# Trial-by-trial redesign of a nanobody against TsaE

The site poses a problem of mixed chemistry. A greasy strand, rich in isoleucine, runs beside a helix that carries both lysines and glutamates, with the flexible start and end of the chain close by. A binder has to cover the oily surface without stranding the charges next to it, and it can also use the strand's exposed backbone. The target is TsaE from Sulfurihydrogenibium, a bacterial protein that helps make a modified base found in tRNA. The binder is a nanobody of 116 residues. Structures and effects on binding alike were computed, the effects by judging modelled interfaces, and nothing was tested at the bench.

Target sequence: MGRIIIKNLEELDKLTKEIAKNLKGNEIILLEGDLGAGKTTFTKYLLKNLGVDEDVTSPTFTVMNQYESPNFDIYHIDMYRVNDIDISDLIGNGLIIIEWPKIEIRCDDCKVIKIKIEPLEDDSRIFEINQ

Starting nanobody: EVQLQASGGGLVQAGGSLRLSCAASRSADGILEMGWYRQAPGKQRELVASISLLGFTTYPDSVKGRFAISRDNAENTVYLQMNSLKPEDTAVYYCNTEIVSSEEFWGQGTQVTVSS

In silico complex, binder last:
Amino acid sequence: MGRIIIKNLEELDKLTKEIAKNLKGNEIILLEGDLGAGKTTFTKYLLKNLGVDEDVTSPTFTVMNQYESPNFDIYHIDMYRVNDIDISDLIGNGLIIIEWPKIEIRCDDCKVIKIKIEPLEDDSRIFEINQ
Amino acid sequence: EVQLQASGGGLVQAGGSLRLSCAASRSADGILEMGWYRQAPGKQRELVASISLLGFTTYPDSVKGRFAISRDNAENTVYLQMNSLKPEDTAVYYCNTEIVSSEEFWGQGTQVTVSS
Repeated sequence: MGRIIIKNLEELDKLTKEIAKNLKGNEIILLEGDLGAGKTTFTKYLLKNLGVDEDVTSPTFTVMNQYESPNFDIYHIDMYRVNDIDISDLIGNGLIIIEWPKIEIRCDDCKVIKIKIEPLEDDSRIFEINQ
Repeated sequence: EVQLQASGGGLVQAGGSLRLSCAASRSADGILEMGWYRQAPGKQRELVASISLLGFTTYPDSVKGRFAISRDNAENTVYLQMNSLKPEDTAVYYCNTEIVSSEEFWGQGTQVTVSS
């Protein structure tokens, strides 16, 4: 719904803390942005603020990595190399984060959060967050 | 620098309704959480409603079911719909916001008076 300029990693940490504290473990986050825009970095900070205490790596080749947080499971998916994926068993059973979304997702009983990340001329990023 | 302008207060009979609005300056960026607090004479300021960037809302039991917060991110404006008002709701109502740098900003406040 709004556009937020994130100037540095401290502000990214604050943004991801704000997002994390209201997640209930049934949301789907769709991350859009070009290569190098910061999708995996955003995910690393978000998962850290959800209490994941392990290295978060890009699932570009594995397609999906799974993490445990204190409150719910987290599925980190990258559709860069695939055009389709069946996540029907995951919906409602954890937080799903999808980089490079190529499928339309409609969820009547969960929340879909669309985040577009655009780099600016310096190290800043514009985050557009819609639901 | 975020400037907050609150409006919509007034005098209302018990059982009535009021709608408060609070507009943040249009140049504001990085607004995360917006909320409404109230303070009655001799009492501590207390949360009435808050709404996150993602639309999640929080209410204390004293107003739950009677008050509804909403926000318009395009206009940087937060609203508080107050229904079934009670004399105990009489207070100055303040809007507030927090931005991504962790700074907080407060509006001037608007008086709500509920007569029996």

Residues are numbered sequentially along each chain as shown, not by an antibody scheme. In the starting model, the nanobody's first loop (CDR1) placed Asp29 by target Ile5 and Leu32 against target Lys14 and Glu18. The second loop (CDR2) reached target Ile4, Ile19 and Asn22. In the third (CDR3), Glu98 paired with target Lys14, while Val100 lay over target Ile6, Glu11 and Lys14. This design was the first parent.

1. Trial 1 made a single mutation in CDR2, Leu53Ile. Leu53 had rested on target Ile4. The change was predicted to weaken binding, so the parent stayed. Ile53 still touched Ile4, and new hydrogen bonds joined the nanobody's Asn73 to the backbone of target Met1 and its Ser102 to target Lys14. However, Asp29 lost its hydrogen bond to the backbone of target Ile5, and Ser52 lost its bond to target Asn22. Those two losses may have outweighed the gains.

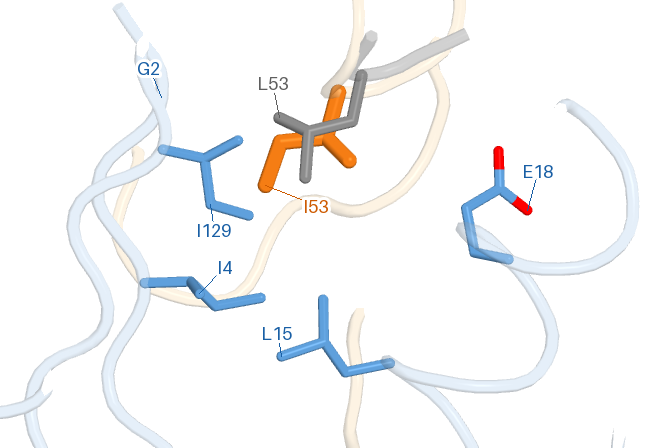
Close-up of Leu53Ile, with the old side chain in gray, the new one in orange and the target's Gly2, Ile4, Leu15, Glu18 and Ile129 in blue. Only one of the repeated predictions is pictured each time, with dashes for its possible hydrogen bonds; the text follows the consensus of the predictions, so the two can differ.

2. Trial 2 tested Phe56Arg, also in CDR2. Phe56 had lain against target Asn22. Predicted binding was essentially unchanged, and the parent was kept. Arg56 hydrogen-bonded through its side chain to the backbone of target Lys21, and the neighboring Leu54 of the nanobody now touched target Gln131. Against that, Asp29 again lost its hydrogen bond to the backbone of target Ile5. One polar contact had probably been exchanged for another.

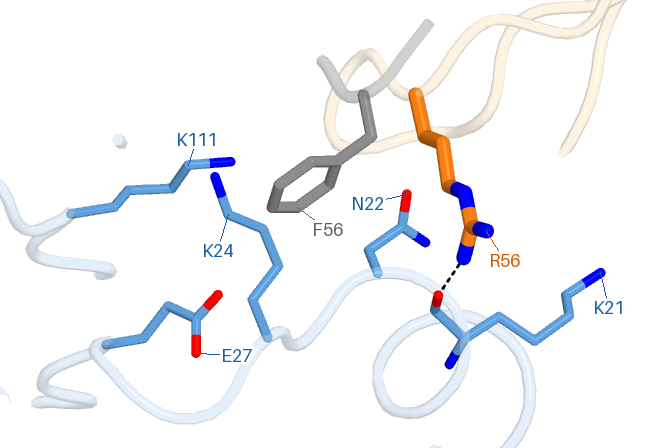
Close-up of Phe56Arg beside the target's Lys21, Asn22, Lys24, Glu27 and Lys111.

3. Trial 3 combined four mutations: Gly30Pro in CDR1, Gly55Phe in CDR2, and Ile99Leu and Ser102Gly in CDR3. None of the old residues did much at the interface. Gly30 grazed target Ile4, Ile99 and Ser102 grazed target Lys14, and Gly55 had no steady contact. The set was predicted to weaken binding severely, and the parent remained. The model gave no trustworthy placement for the variant, so its contacts cannot explain the result. Rigid proline and bulky phenylalanine, each replacing a glycine, are plausible culprits, but the trial cannot separate the four changes.

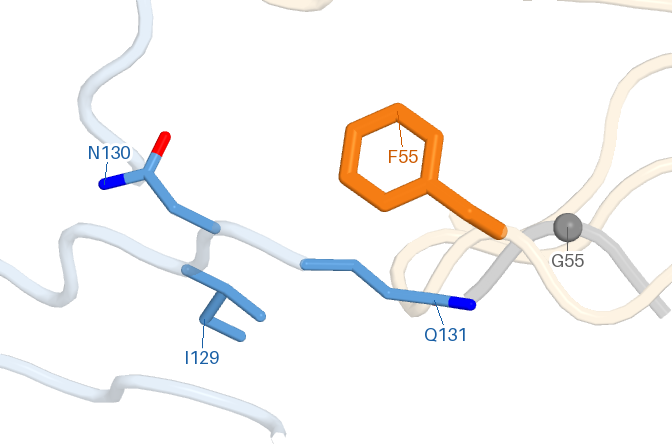
Close-up of Gly55Phe, one of the four mutations, near the target's Ile129, Asn130 and Gln131.

4. Trial 4 paired Ser52Thr with Leu53Ile, neighbors in CDR2. In the parent, Ser52 hydrogen-bonded to target Asn22 and Leu53 touched target Ile4. The pair was predicted to weaken binding, and the parent was retained. The variant's pose was too uncertain to read contacts from. Leu53Ile alone had already been unfavorable on this parent, so it may account for the loss, and the trial says little about Ser52Thr.

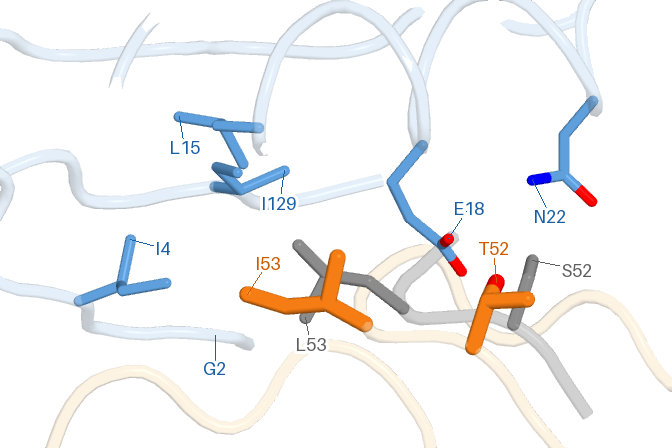
Close-up of Ser52Thr and Leu53Ile with the target's Gly2, Ile4, Leu15, Glu18, Asn22 and Ile129.

5. Trial 5 joined Asp29Leu in CDR1 to Ser52Thr in CDR2. Asp29 had both touched target Ile5 and hydrogen-bonded to its backbone, while Ser52 had bonded to target Asn22. Weaker binding was predicted, leaving the parent in place. Leu29 reached target Arg3 as well as Ile5, and Thr52 kept the bond to Asn22 while lying closer against it. What disappeared was the hydrogen bond from position 29, which a leucine side chain cannot make. That may be the cost, although the added packing makes the explanation incomplete.

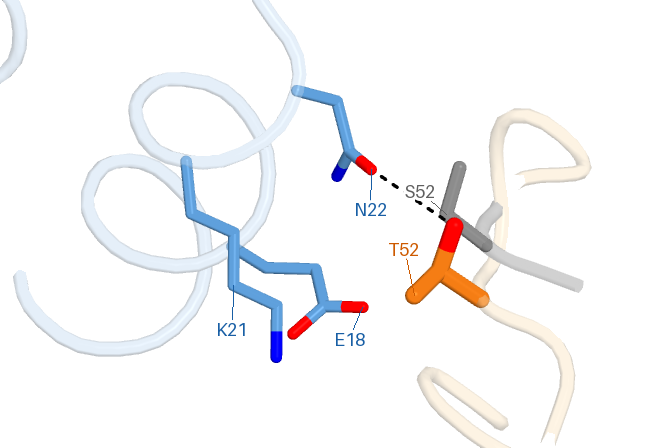
Close-up of Ser52Thr, one of the two mutations, beside the target's Glu18, Lys21 and Asn22.

6. Trial 6 made one mutation in CDR2, Leu54Ile. Leu54 had sat against target Ile19, and its backbone had hydrogen-bonded to target Gln131. This swap was predicted to weaken binding greatly, and the parent was unchanged. No reliable pose was available to show which contacts were lost. Leucine and isoleucine are equally greasy but branch at different points, so the likely issue is shape, not oiliness.

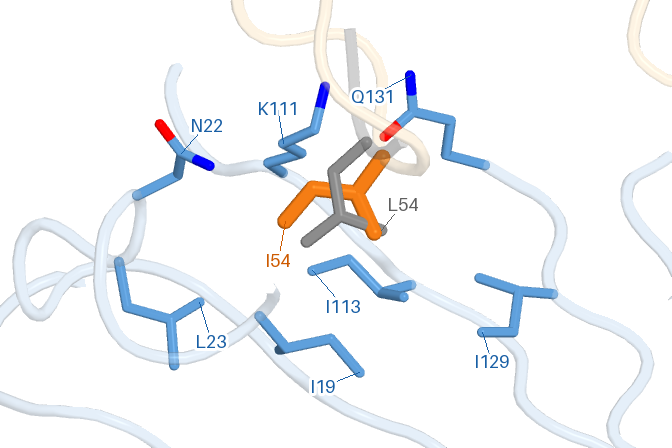
Close-up of Leu54Ile among the target's Ile19, Asn22, Leu23, Lys111, Ile113, Ile129 and Gln131.

7. Trial 7 brought together Leu53Val and Leu54Ile in CDR2 with Glu98Gln and Val100Ile in CDR3. Leu53 had touched target Ile4, and Leu54 had covered target Ile19 and bonded to Gln131 through its backbone. Glu98 had formed a salt bridge with target Lys14, and Val100 had covered target Ile6, Glu11 and Lys14. The combination was predicted to weaken binding, so the parent carried on. Its pose was not dependable. Leu54Ile had been harmful alone and may have been here too, but the separate contributions remain unknown.

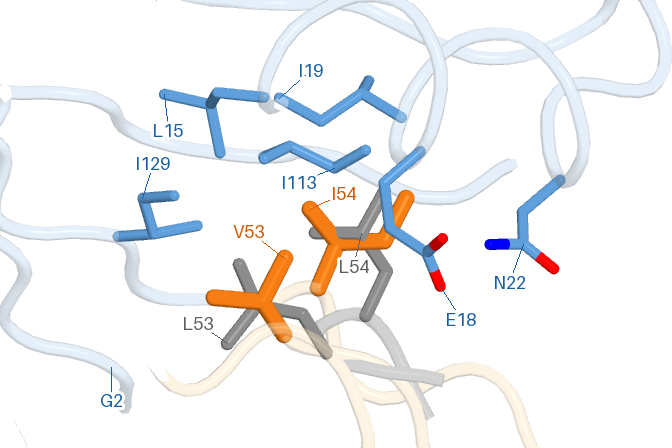
Close-up of Leu53Val and Leu54Ile, two of the four mutations, with the target's Gly2, Leu15, Glu18, Ile19, Asn22, Ile113 and Ile129.

8. Trial 8 changed two CDR1 residues, Asp29Tyr and Leu32Val. Asp29 had contacted target Ile5 and hydrogen-bonded to its backbone, and Leu32 had spanned target Lys14 and Glu18. Binding was predicted to weaken, and the parent held. Tyr29 still lay on Ile5 but without the hydrogen bond, and Val32 touched Glu18 but no longer Lys14. The shorter valine probably covered less of the helix, though the two effects cannot be told apart.

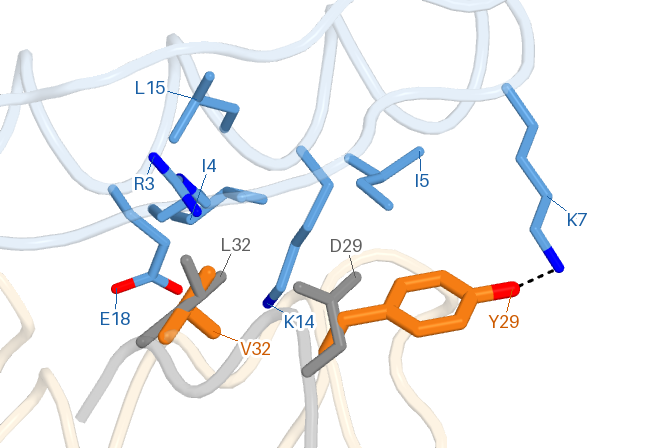
Close-up of Asp29Tyr and Leu32Val with the target's Arg3, Ile4, Ile5, Lys7, Lys14, Leu15 and Glu18.

9. Trial 9 made the single CDR1 mutation Gly30Ser. Gly30 had only grazed target Ile4. The mutation was predicted to strengthen binding by a large margin, and the Ser30 design became the new parent. Ser30 lay against Ile4, its backbone hydrogen-bonded to that of target Arg3, and its side chain bonded to the backbone of target Ile5. Elsewhere, the nanobody's Val100 gained target Leu15 and its Ser102 bonded to target Lys14, while Asp29 gave up its bond to Ile5. Serine's hydroxyl, which glycine lacks, likely helped by engaging the exposed strand.

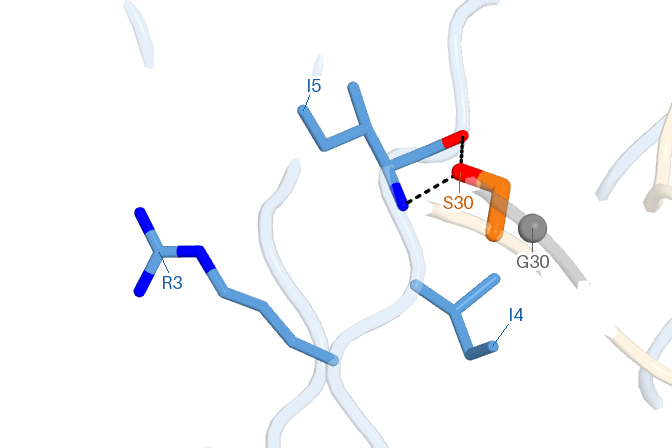
Close-up of Gly30Ser beside the target's Arg3, Ile4 and Ile5.

10. Trial 10 applied four mutations to that parent: Ser30Val and Leu32Ile in CDR1, Leu53Ile in CDR2 and Val100Asn in CDR3. Ser30 held the strand contacts just described, Leu32 touched target Lys14 and Glu18, and Leu53 touched target Ile4. Val100 covered target Ile4, Ile6, Glu11, Lys14 and Leu15. A large loss of binding was predicted, and the Ser30 parent stayed. The variant had no dependable pose. Valine cannot replace serine's side-chain hydrogen bond, and asparagine is a poor match for a greasy patch, so either may have contributed.

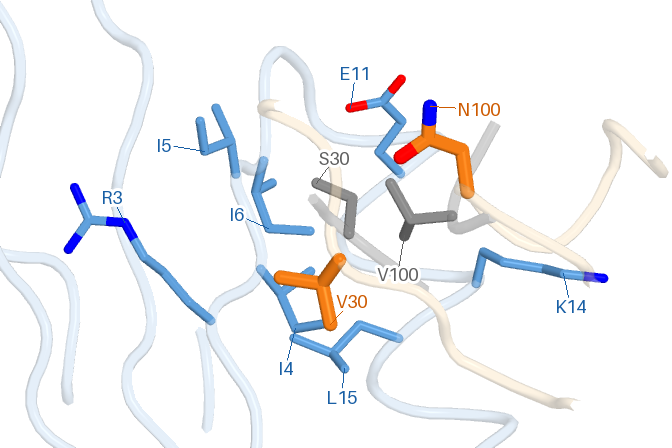
Close-up of Ser30Val and Val100Asn, with the variant laid onto the earlier design's pose, near the target's Arg3, Ile4, Ile5, Ile6, Glu11, Lys14 and Leu15.

11. Trial 11 combined Asp29Leu and Ser30Arg in CDR1 with Leu53Ile and Phe56Arg in CDR2. Asp29 had touched target Ile5, Ser30 had bonded along the strand, Leu53 had met target Ile4, and Phe56 had met target Asn22. The set was predicted to strengthen binding, and all four mutations passed into the new parent. Leu29 covered target Arg3 and Ile5 and formed a backbone-to-backbone hydrogen bond with Ile5. Arg30 bonded to that residue's backbone and formed a salt bridge with target Glu11, despite lying near target Lys7. Ile53 touched target Gly2 and Ile4. Arg56 paired with target Glu18, though close to target Lys21, and Ser52 moved its hydrogen bond from Asn22 to Glu18. The two new salt bridges are a likely source of the gain, but no single mutation can claim it.

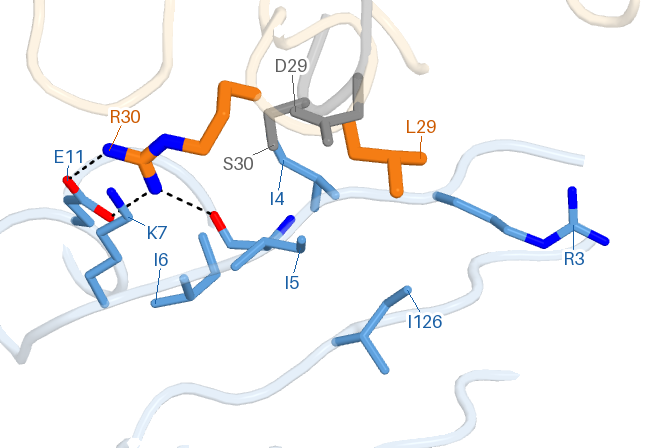
Close-up of Asp29Leu and Ser30Arg, two of the four mutations, with the target's Arg3, Ile4, Ile5, Ile6, Lys7, Glu11 and Ile126.

12. Trial 12 returned to CDR2 with Ser52Thr alone. Ser52 now hydrogen-bonded to target Glu18 and lay against it. The mutation was predicted to leave binding about the same, and the parent kept Ser52. Thr52 preserved both interactions, while the nanobody's Glu98 lost some packing against target Lys14. Both side chains carry a hydroxyl, which probably explains why they were interchangeable.

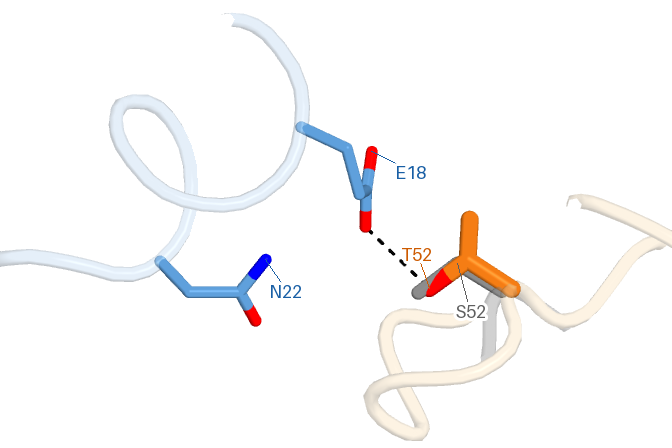
Close-up of Ser52Thr beside the target's Glu18 and Asn22.

13. Trial 13 paired Ser52Leu with Ile53Val in CDR2. Ser52 had bonded to target Glu18, and Ile53 had touched target Gly2 and Ile4. The pair was predicted to weaken binding severely, and the parent was not replaced. Leu52 scarcely met Glu18, and Val53 kept Gly2 but lost Ile4. Nearby, the nanobody's Leu54 and Arg56 also lost contacts with the helix. Leucine has no hydroxyl to offer Glu18, a probable part of the damage, but the smaller Val53 may share the blame.

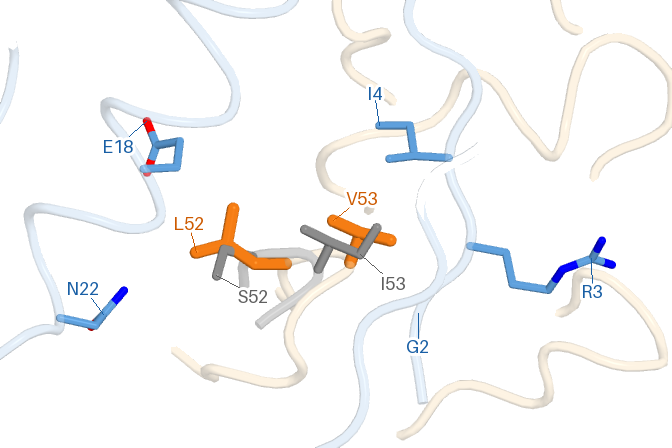
Close-up of Ser52Leu and Ile53Val with the target's Gly2, Arg3, Ile4, Glu18 and Asn22.

14. Trial 14 combined Leu32Phe in CDR1 with Ser52Thr in CDR2. Leu32 had touched target Ile4, Lys14 and Glu18, and Ser52 had bonded to Glu18. The pair was predicted to strengthen binding, and both mutations entered the new parent. Phe32 met the same three target residues, Thr52 kept its bond, and Val100 of the nanobody regained contact with Lys14. Because Ser52Thr alone had made little difference on the same parent, the larger aromatic surface of Phe32 is the likelier source of the gain.

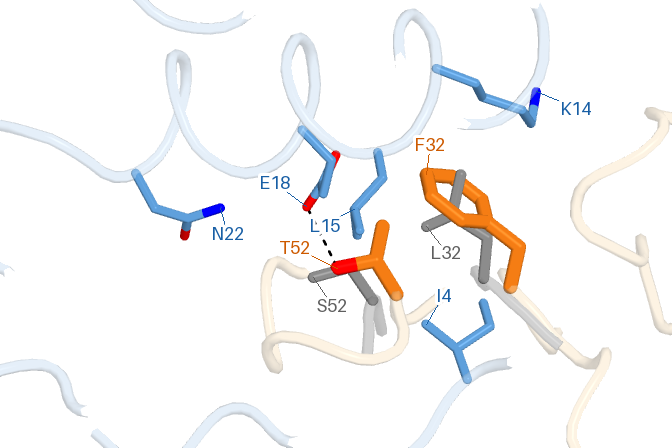
Close-up of Leu32Phe and Ser52Thr with the target's Ile4, Lys14, Leu15, Glu18 and Asn22.

15. Trial 15 tested Ala28Val in CDR1 with Arg56Lys in CDR2. Ala28 had barely met target Ile5, whereas Arg56 had formed a salt bridge with target Glu18 and lain along target Lys21. The double change was predicted to weaken binding, and the parent stood. Val28 made no steady contact, Lys56 only brushed Glu18 and Asn22, and the nanobody's Ile53 lost target Ile4. Lysine kept the positive charge but not the salt bridge, which may explain much of the loss, although Ala28Val was not tested separately.

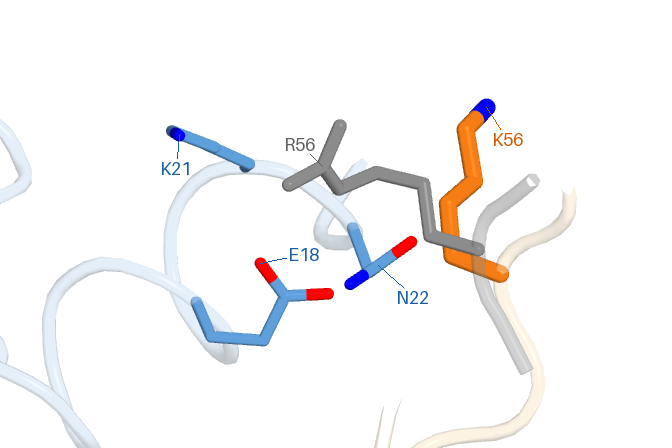
Close-up of Arg56Lys, one of the two mutations, beside the target's Glu18, Lys21 and Asn22.

The best design overall was the one from trial 14, predicted to bind far more strongly than the starting nanobody. It carries Asp29Leu, Gly30Arg, Leu32Phe, Ser52Thr, Leu53Ile and Phe56Arg.

Final nanobody: EVQLQASGGGLVQAGGSLRLSCAASRSALRIFEMGWYRQAPGKQRELVASITILGRTTYPDSVKGRFAISRDNAENTVYLQMNSLKPEDTAVYYCNTEIVSSEEFWGQGTQVTVSS

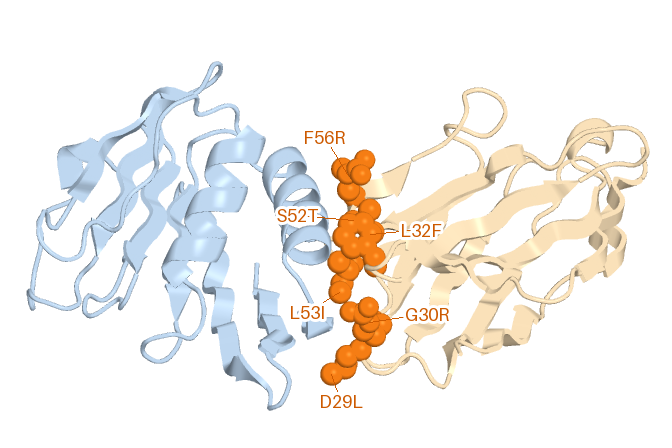
The whole final complex, with the target in pale blue, the nanobody in pale orange and the side chains that differ from the start as orange spheres.

The predictions favor a binder that works on the strand and the helix together. Position 30 should engage the strand. Serine clearly beat glycine there, and arginine, which can also reach Glu11, served well within a successful group, while proline and valine appeared only in failing ones. Position 32 favors a broad greasy side chain, probably phenylalanine, over valine or isoleucine. Position 54 wants leucine, since isoleucine alone was costly. Position 52 suits a small hydroxyl residue, serine or threonine, and leucine looks risky. At 56, arginine is favored for pairing with Glu18, with lysine a doubtful substitute.

Context matters at 29 and 53. Leucine at 29 and isoleucine at 53 appeared in losing trials early on, yet both belong to the best design, so neither is good or bad by itself. In CDR3, the evidence supports keeping Glu98 opposite Lys14 and a compact, greasy Val100 over the isoleucines, though their replacements were tried only in groups. What to avoid, on these predictions, is giving up hydrogen bonds to the strand, leaving Glu18 without a partner, or assuming that greasy side chains of similar size are interchangeable.